User: How can a small binder cover a patch of leucines, isoleucine and aromatic rings while also suiting the arginines and glutamines around it? My target is an RNA polymerase sigma factor 70 region 4 type 2 domain-containing protein.

Target sequence: MTDVSDNLLEPGLREAAAGDARAWRVLVERHHARLRRMAGLRLDPRLRGRVDPSDVLQEAYLDAARRLPEYLEAPPLPFFLWLRQLVGTRLAKAHRAHLGTAARDVRREARPEPAPAASSVALAEHLTAAGPRPSEAAARQELRDRLRAALDEMDPIDREVLALRHFEQLTNAEIARTLGLADGTASKRYVRALERLQDILAADPGLIDGWLT

Starting minibinder: SLSRFKITYLLLYIWYGDDPKARKLLDEFKEKFKKIIKKSDSDDEDTEKKLQKLFNKFLKEFQKLIQ

Computed backbone of the complex, before any changes:
Amino acid sequence: MTDVSDNLLEPGLREAAAGDARAWRVLVERHHARLRRMAGLRLDPRLRGRVDPSDVLQEAYLDAARRLPEYLEAPPLPFFLWLRQLVGTRLAKAHRAHLGTAARDVRREARPEPAPAASSVALAEHLTAAGPRPSEAAARQELRDRLRAALDEMDPIDREVLALRHFEQLTNAEIARTLGLADGTASKRYVRALERLQDILAADPGLIDGWLT
Amino acid sequence: SLSRFKITYLLLYIWYGDDPKARKLLDEFKEKFKKIIKKSDSDDEDTEKKLQKLFNKFLKEFQKLIQ
């Protein structure tokens, strides 16, 4: 497919590449919600509290702004996917910097934090009004744990297709480009991924039926 | 089969169910899904088409909300 450069992919790309800061801001804002979700999903949980996903995104946006003129000369991907690729690169860099360096000892930097007094927390919840009922929250957490365990049993490619489709909200065309799949293959992979997840969950029939019936 | 609709609902509920606007769409889909099943024979080809149409509309609305 060689038609991308002829289509004027997105409004504002040329203006942003020419240095129009407002055009750049509009482009980033258009895609920011999906990229924030991607960064949050893919940041290692051990880095929560040490690495802010917003900082990762800002670094990627700076990279993209610098490279935008080159991108427009020969776009390798639609703009959202190109920006998503830059976010992925920055996430990988953050993981190496914080999880792969021997010079940083995470245990030495960790300090015991005083636990909030249980009575002050309970009082604050009492004063701020009713939230979700505890039994409903516990049931959802149990569902979350069971579905996560089922997803962990899946072939990694199938799990990735489901996450891209439903958590990150990529279209099947975007998934195909992201995973290097042929035309039409992403939708077939998506259907198969759902069927395989169904097979894993079949050992727990109350899980599916209990939530929709 | 109906399982693909149920599984997709559960995944979105897990990932987005804390967002009040997303939860509203999820609840509306669940109620409409149940009404279609209750009114018709679940083996009926017409029922499958109605559920697919509902599902497609739900996904489109969901994407607009969270993008």

Model: The binder lays its first helix across that greasy patch, while its second meets target Leu212 and its third reaches the polar edge near target Gln169. Every structure and outcome here is predicted, and none is measured.

User: Does the binder variant Arg4Ile/Leu12Asp show enhanced affinity over the start?

Model: Binder Arg4 grazes target Leu194, and binder Leu12 rests against target His166. Predicted affinity is greatly diminished, with no reliable binding arrangement. Burying aspartate's charge may be costly, though the changes aren't separated. The start remains the working design.

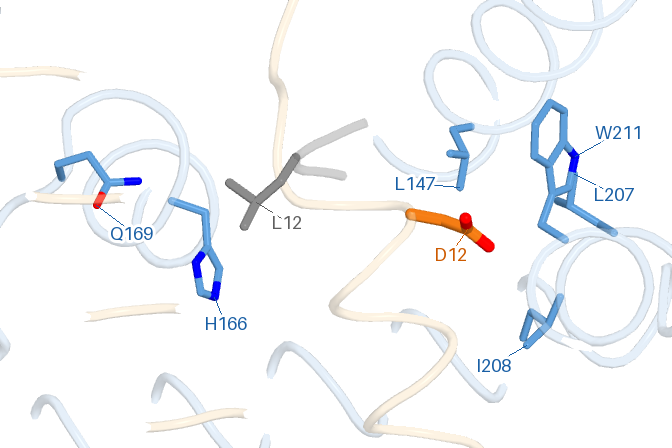
Leu12Asp is overlaid on the earlier pose near target His166, with the old side chain gray, the new orange and target residues blue. Throughout, dashed lines are the polar contacts of just the one model drawn; the text goes by what most predictions agree on, which may be fewer bonds.

User: After Trp15Gln/Gln63Glu, how well does it bind?

Model: Binder Trp15 lies against target His166 and Phe167, while binder Gln63 skims target Gln169. It is expected to bind far less well, and finds no convincing placement. Glutamine probably cannot replace tryptophan's broad aromatic face.

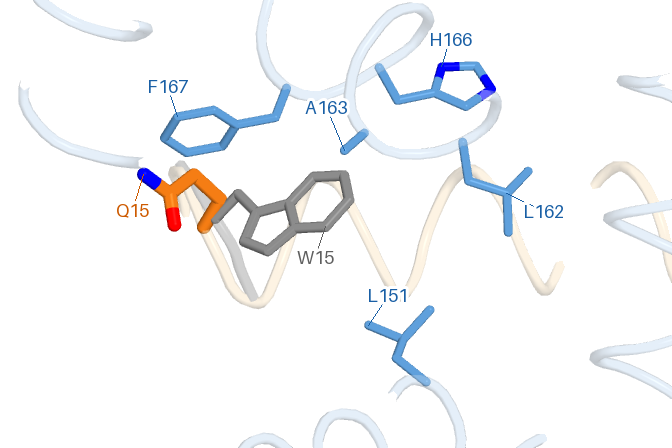
Trp15Gln is overlaid on the earlier pose beside target His166 and Phe167.

User: Quick check on Ser1Asn/Arg23Val: gain, loss, or wash?

Model: Binder Ser1 brushes target Gln198, and binder Arg23 sits near the likewise positive target Arg140. A large predicted loss, leaving the pose uncertain. Removing repulsion should help, so the contacts don't explain this.

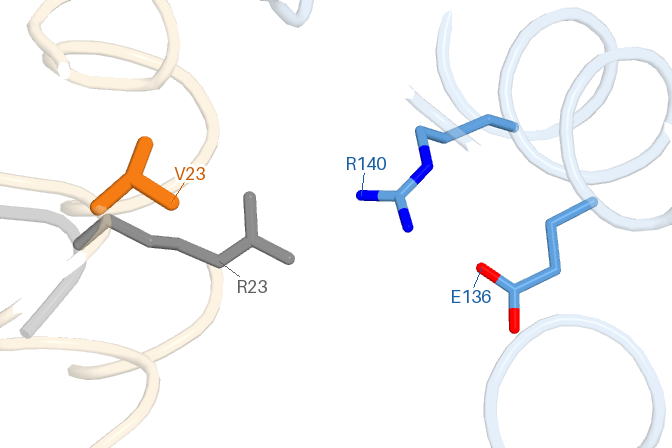
Arg23Val is shown with target Glu136 and Arg140.

User: I only have budget for variants that improve binding. Does Arg4Ile/Leu10Met qualify?

Model: Binder Arg4 grazes target Leu194, while binder Leu10 nestles among target Leu143, Ile208 and Trp211. It qualifies; predicted binding goes up, making this the working design. Binder Ile4 skims target Leu194 and Glu195, and binder Met10 meets target Trp211. Binder Trp15 gains a hydrogen bond to target Leu123's backbone, although binder Asp18 loses its salt bridge to target Arg140. Flexible methionine may let the helix resettle, but either change could be responsible.

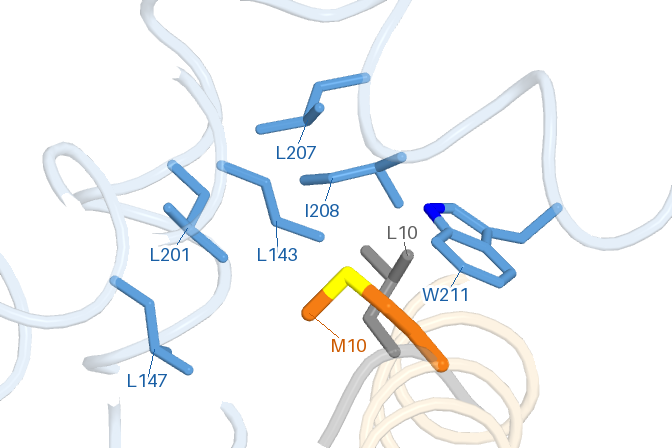
Leu10Met is shown among target Leu143, Ile208 and Trp211.

User: Would Tyr9Val/Phe62Leu be a step backward?

Model: Binder Tyr9 covers target Trp211 and Leu212, and binder Phe62 leans on target Gln169. Yes, modelled binding worsens sharply, and no dependable complex emerges. Replacing both rings with smaller side chains probably leaves gaps.

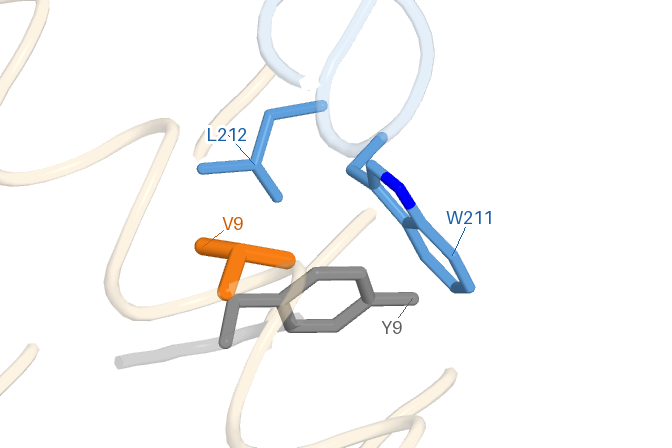
Tyr9Val is overlaid on the earlier pose beside target Trp211 and Leu212.

User: Does Phe5Tyr/Ile7Arg enhance affinity over the working design?

Model: Binder Phe5 brushes target Leu212, while binder Ile7 sits among target Leu197, Gln198, Leu201 and Ile208. No, predicted affinity is much diminished, without a trustworthy pose. That mostly nonpolar pocket probably accommodates a long, charged arginine poorly.

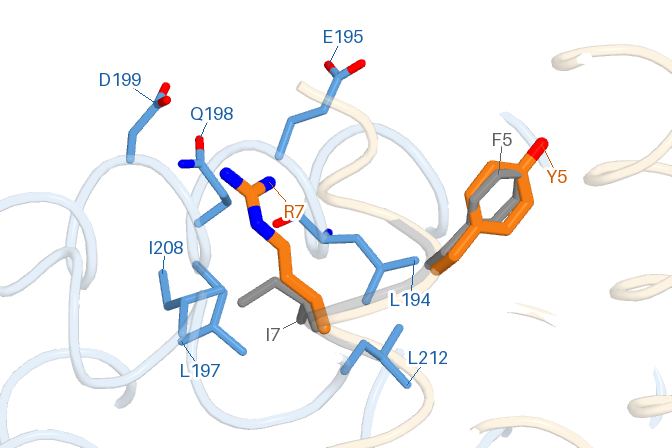
Phe5Tyr/Ile7Arg is overlaid on the earlier pose near target Leu197, Ile208 and Leu212.

User: How well does it bind after Ser3Gly/Ile14Val?

Model: Binder Ser3 contacts target Gln198, and binder Ile14 contacts target Leu127 and Trp211. Probably better than before, by prediction, so both changes carry forward. Binder Gly3 hardly reaches target Gln198. Binder Val14 stays against target Leu127 and forms a hydrogen bond with target Thr128, backbone to backbone. The shorter side chain may let the main chains approach.

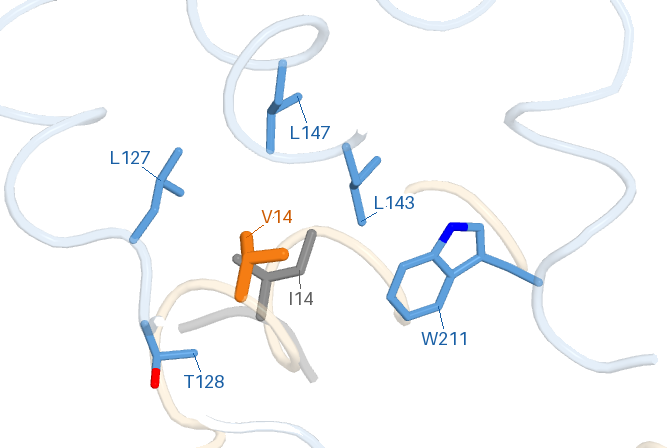
Ile14Val is shown with target Leu127, Thr128 and Trp211.

User: Is Leu12Arg/Phe62Ser a gain, loss, or wash?

Model: Binder Leu12 and Phe62 rest on target His166 and Gln169, respectively. A large computed loss, with no reliable placement. Variants carrying either charge at binder position 12 have now fared badly, suggesting it prefers a nonpolar residue.

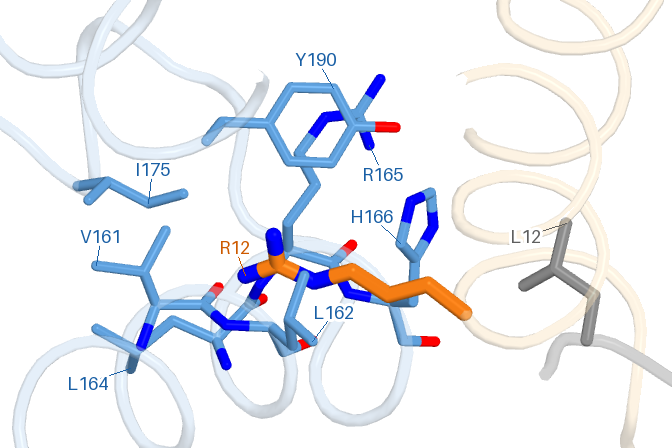
Leu12Arg is overlaid on the earlier pose near target Arg165 and His166.

User: Does Ile4Tyr/Phe5Met qualify for my budget?

Model: Binder Ile4 now presses against target Leu194 and Glu195, and binder Phe5 skims target Leu212. It doesn't; predicted binding goes down. Binder Tyr4 retains only target Leu194, while binder Met5 remains peripheral. The bulky tyrosine may fit less snugly.

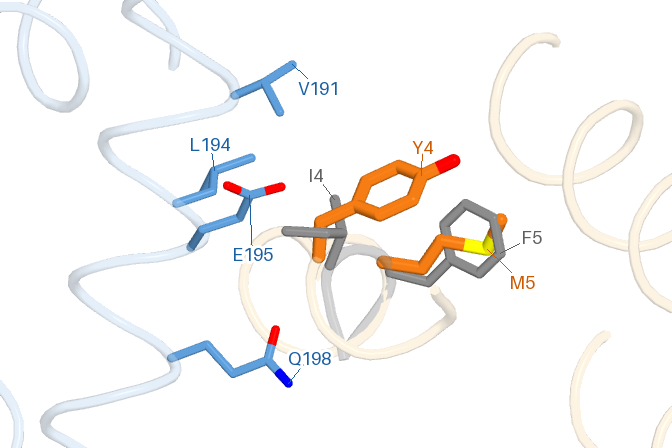
Ile4Tyr/Phe5Met is shown with target Leu194 and Glu195.

User: Would Lys6Gly/Phe62Tyr set the binder back?

Model: Binder Lys6 lies along target Ile208 and Leu212, and binder Phe62 meets target Gln169. Yes, predicted binding worsens greatly, leaving no clear pose. Glycine removes lysine's carbon chain and may loosen the helix, though tyrosine's added hydroxyl could also interfere.

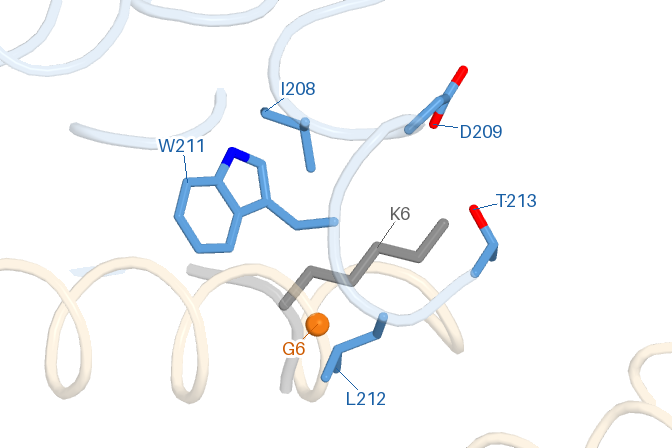
Lys6Gly is overlaid on the earlier pose beside target Ile208 and Leu212.

User: Does the Gln63Thr/Ile66Phe variant show enhanced affinity?

Model: Binder Gln63 hydrogen-bonds to the backbones of target Gln169 and Leu170 and touches target Thr171. Binder Ile66 contacts target Gln169. Yes, predicted affinity is enhanced, and this becomes the working design. Binder Thr63 hydrogen-bonds to target Arg165 and Gln169. Binder Phe66 lies against target Arg34 and Gln169, its backbone hydrogen-bonding to that arginine. A short hydroxyl-bearing side chain and a flat ring plausibly suit this polar edge, though neither is tested alone.

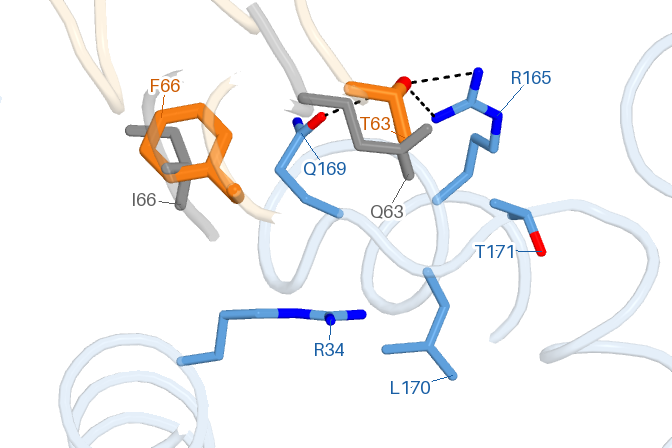
Gln63Thr/Ile66Phe is shown with target Arg34, Arg165 and Gln169.

User: After Thr8Ile/Trp15Ile, how well does it bind?

Model: Binder Thr8 lightly touches target His166, Tyr190 and Leu194. Binder Trp15 spans target Leu123, Leu127, His166 and Phe167, with hydrogen bonds to target Arg37 and Leu123. It is expected to bind less well. Binder Ile8 contacts target Leu194, but binder Ile15 keeps only target His166 and Phe167, so losing tryptophan's reach may contribute.

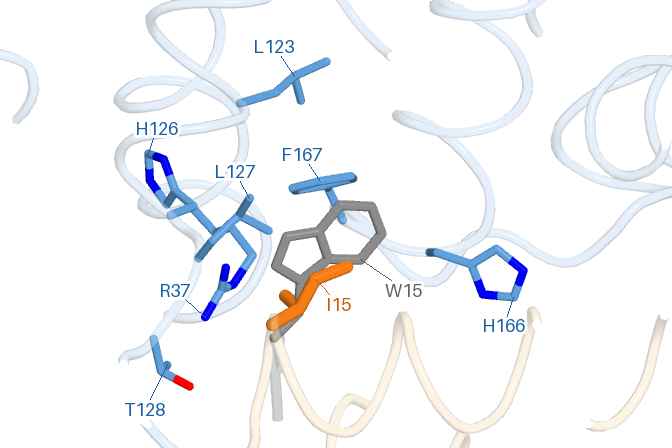
Trp15Ile is shown among target Leu123, Leu127, His166 and Phe167.

User: Gain, loss, or wash for Thr63Lys/Phe66Leu?

Model: Binder Thr63 hydrogen-bonds to target Arg165 and Gln169, and binder Phe66 covers target Arg34 and Gln169. A large predicted loss. Binder Lys63 lacks those hydrogen bonds, and binder Leu66 shifts from target Arg34 to Arg37. Lysine's charge may also be unwelcome near arginines.

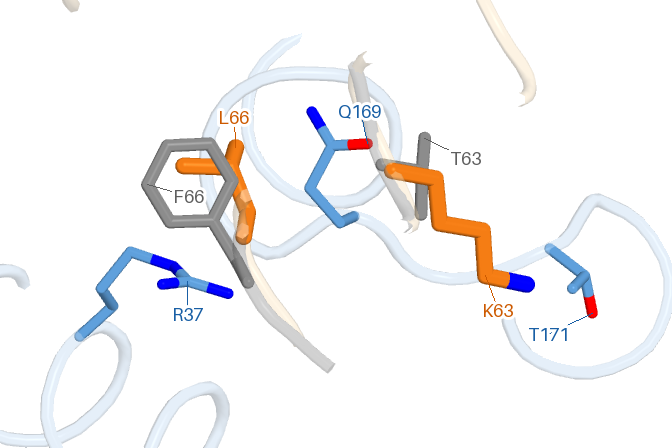
Thr63Lys/Phe66Leu is shown near target Arg37 and Gln169, with the old binder overlaid on the new pose.

User: Does Leu12Asp/Phe66Leu earn a place in my budget?

Model: Binder Leu12 rests on target His166, and binder Phe66 on target Arg34 and Gln169. It doesn't; computed binding drops steeply, with no credible arrangement. As in the first step, burying aspartate is a plausible cause, here alongside a lost ring.

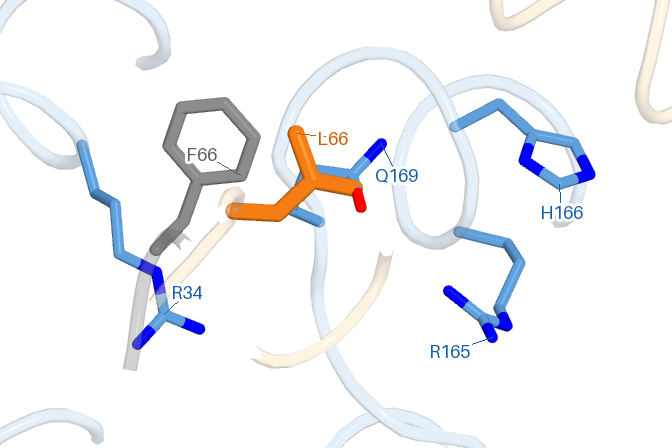
Phe66Leu is overlaid on the earlier pose near target Arg34 and Gln169.

User: Would Thr8Ile/Leu59Glu be a step backward?

Model: Binder Thr8 skims target His166, Tyr190 and Leu194, and binder Leu59 skims target Arg165, His166 and Tyr190. Yes, predicted binding worsens. Binder Ile8 presses on target His166 and Leu194, and binder Glu59 forms a salt bridge with target Arg165. However, binder Ile7 loses target Leu201, hinting that added bulk displaces the first helix.

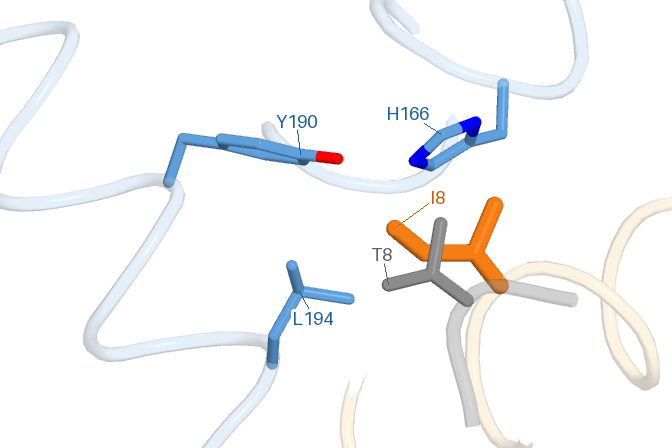
Thr8Ile is shown with target His166, Tyr190 and Leu194.

User: Does Thr8Ile/Gly17Ala enhance affinity?

Model: Binder Thr8 makes those same light contacts, while binder Gly17, in a loop, brushes target Thr128 and Ala130. No, modelled affinity is diminished. Binder Ile8 again meets target His166 and Leu194, and binder Ala17 contacts target Arg140. Every Thr8Ile variant loses the hydrogen bond between binder Ser1 and target Gln198, which also suggests a shifted helix.

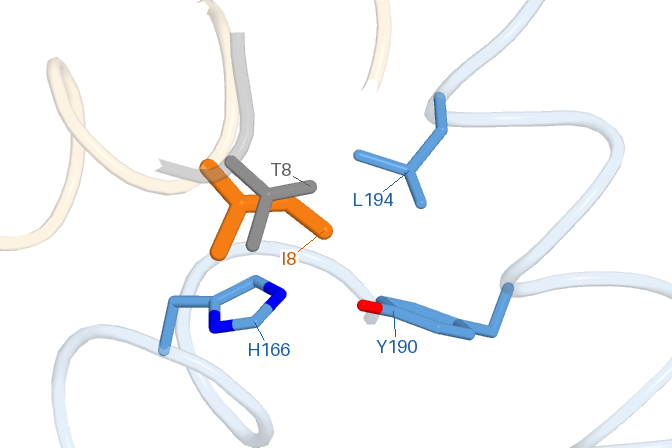
Thr8Ile appears beside target His166, Tyr190 and Leu194.

User: How well does it bind after Leu59Glu/Phe66Leu?

Model: Binder Leu59 grazes target Arg165, His166 and Tyr190, and binder Phe66 covers target Arg34 and Gln169. Far less well, by prediction. Binder Glu59 again pairs with target Arg165, but binder Leu66 loses target Arg34. Every Phe66Leu variant fares much worse, which implicates the missing ring without isolating it.

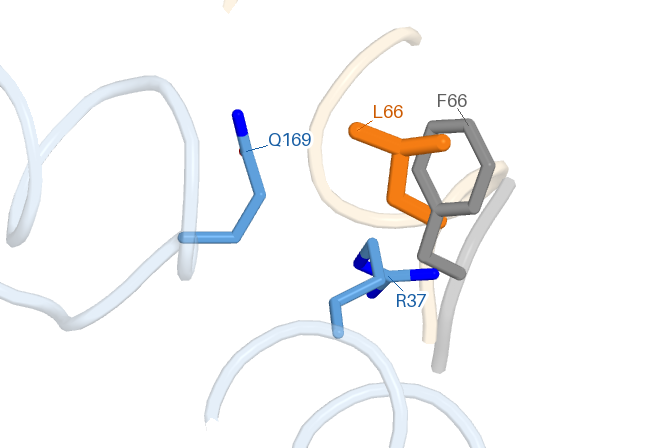
Phe66Leu is shown near target Arg37 and Gln169, with the old binder overlaid on the new pose.

User: Which design is best overall?

Model: The one combining Arg4Ile/Leu10Met, Ser3Gly/Ile14Val and Gln63Thr/Ile66Phe. It is predicted to bind far better than the start, with a confidently modelled interface.

Final sequence: SLGIFKITYMLLYVWYGDDPKARKLLDEFKEKFKKIIKKSDSDDEDTEKKLQKLFNKFLKEFTKLFQ

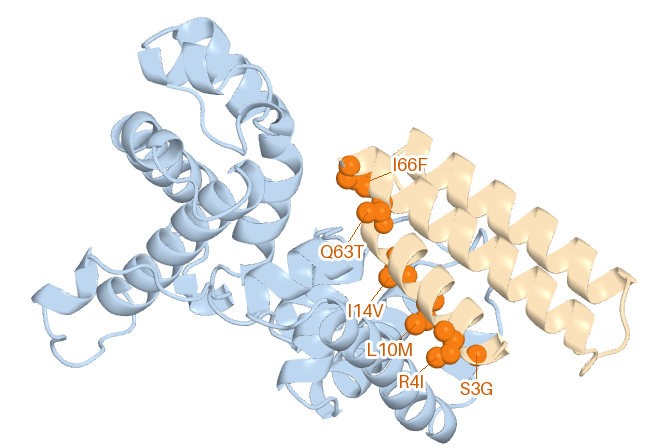
The final complex shows the target in pale blue, the binder in pale orange and side chains differing from the start as orange spheres.

User: What does this target want from a binder?

Model: The predictions favor a largely nonpolar face on the first helix. Binder Ile7 fills the pocket around target Leu197 and Leu201, binder Tyr9 and Met10 meet target Trp211, binder Leu12 covers target His166, and binder Trp15 reaches from target Leu123 to Phe167. Compact side chains seem to suit binder positions 4, 8 and 14, with Val14 pairing its backbone with target Thr128. At the polar edge, they favor binder Thr63 for hydrogen bonds, with binder Phe62 and Phe66 against target Gln169 and the latter also reaching target Arg34.

Because the changes come in pairs, individual preferences remain inferences. The predictions argue against charge at binder positions 7 and 12, glycine at 6, isoleucine at 8, lysine at 63, and removing the rings at 9, 15, 62 or 66. They favor preserving the overall fit over adding a salt bridge at its expense.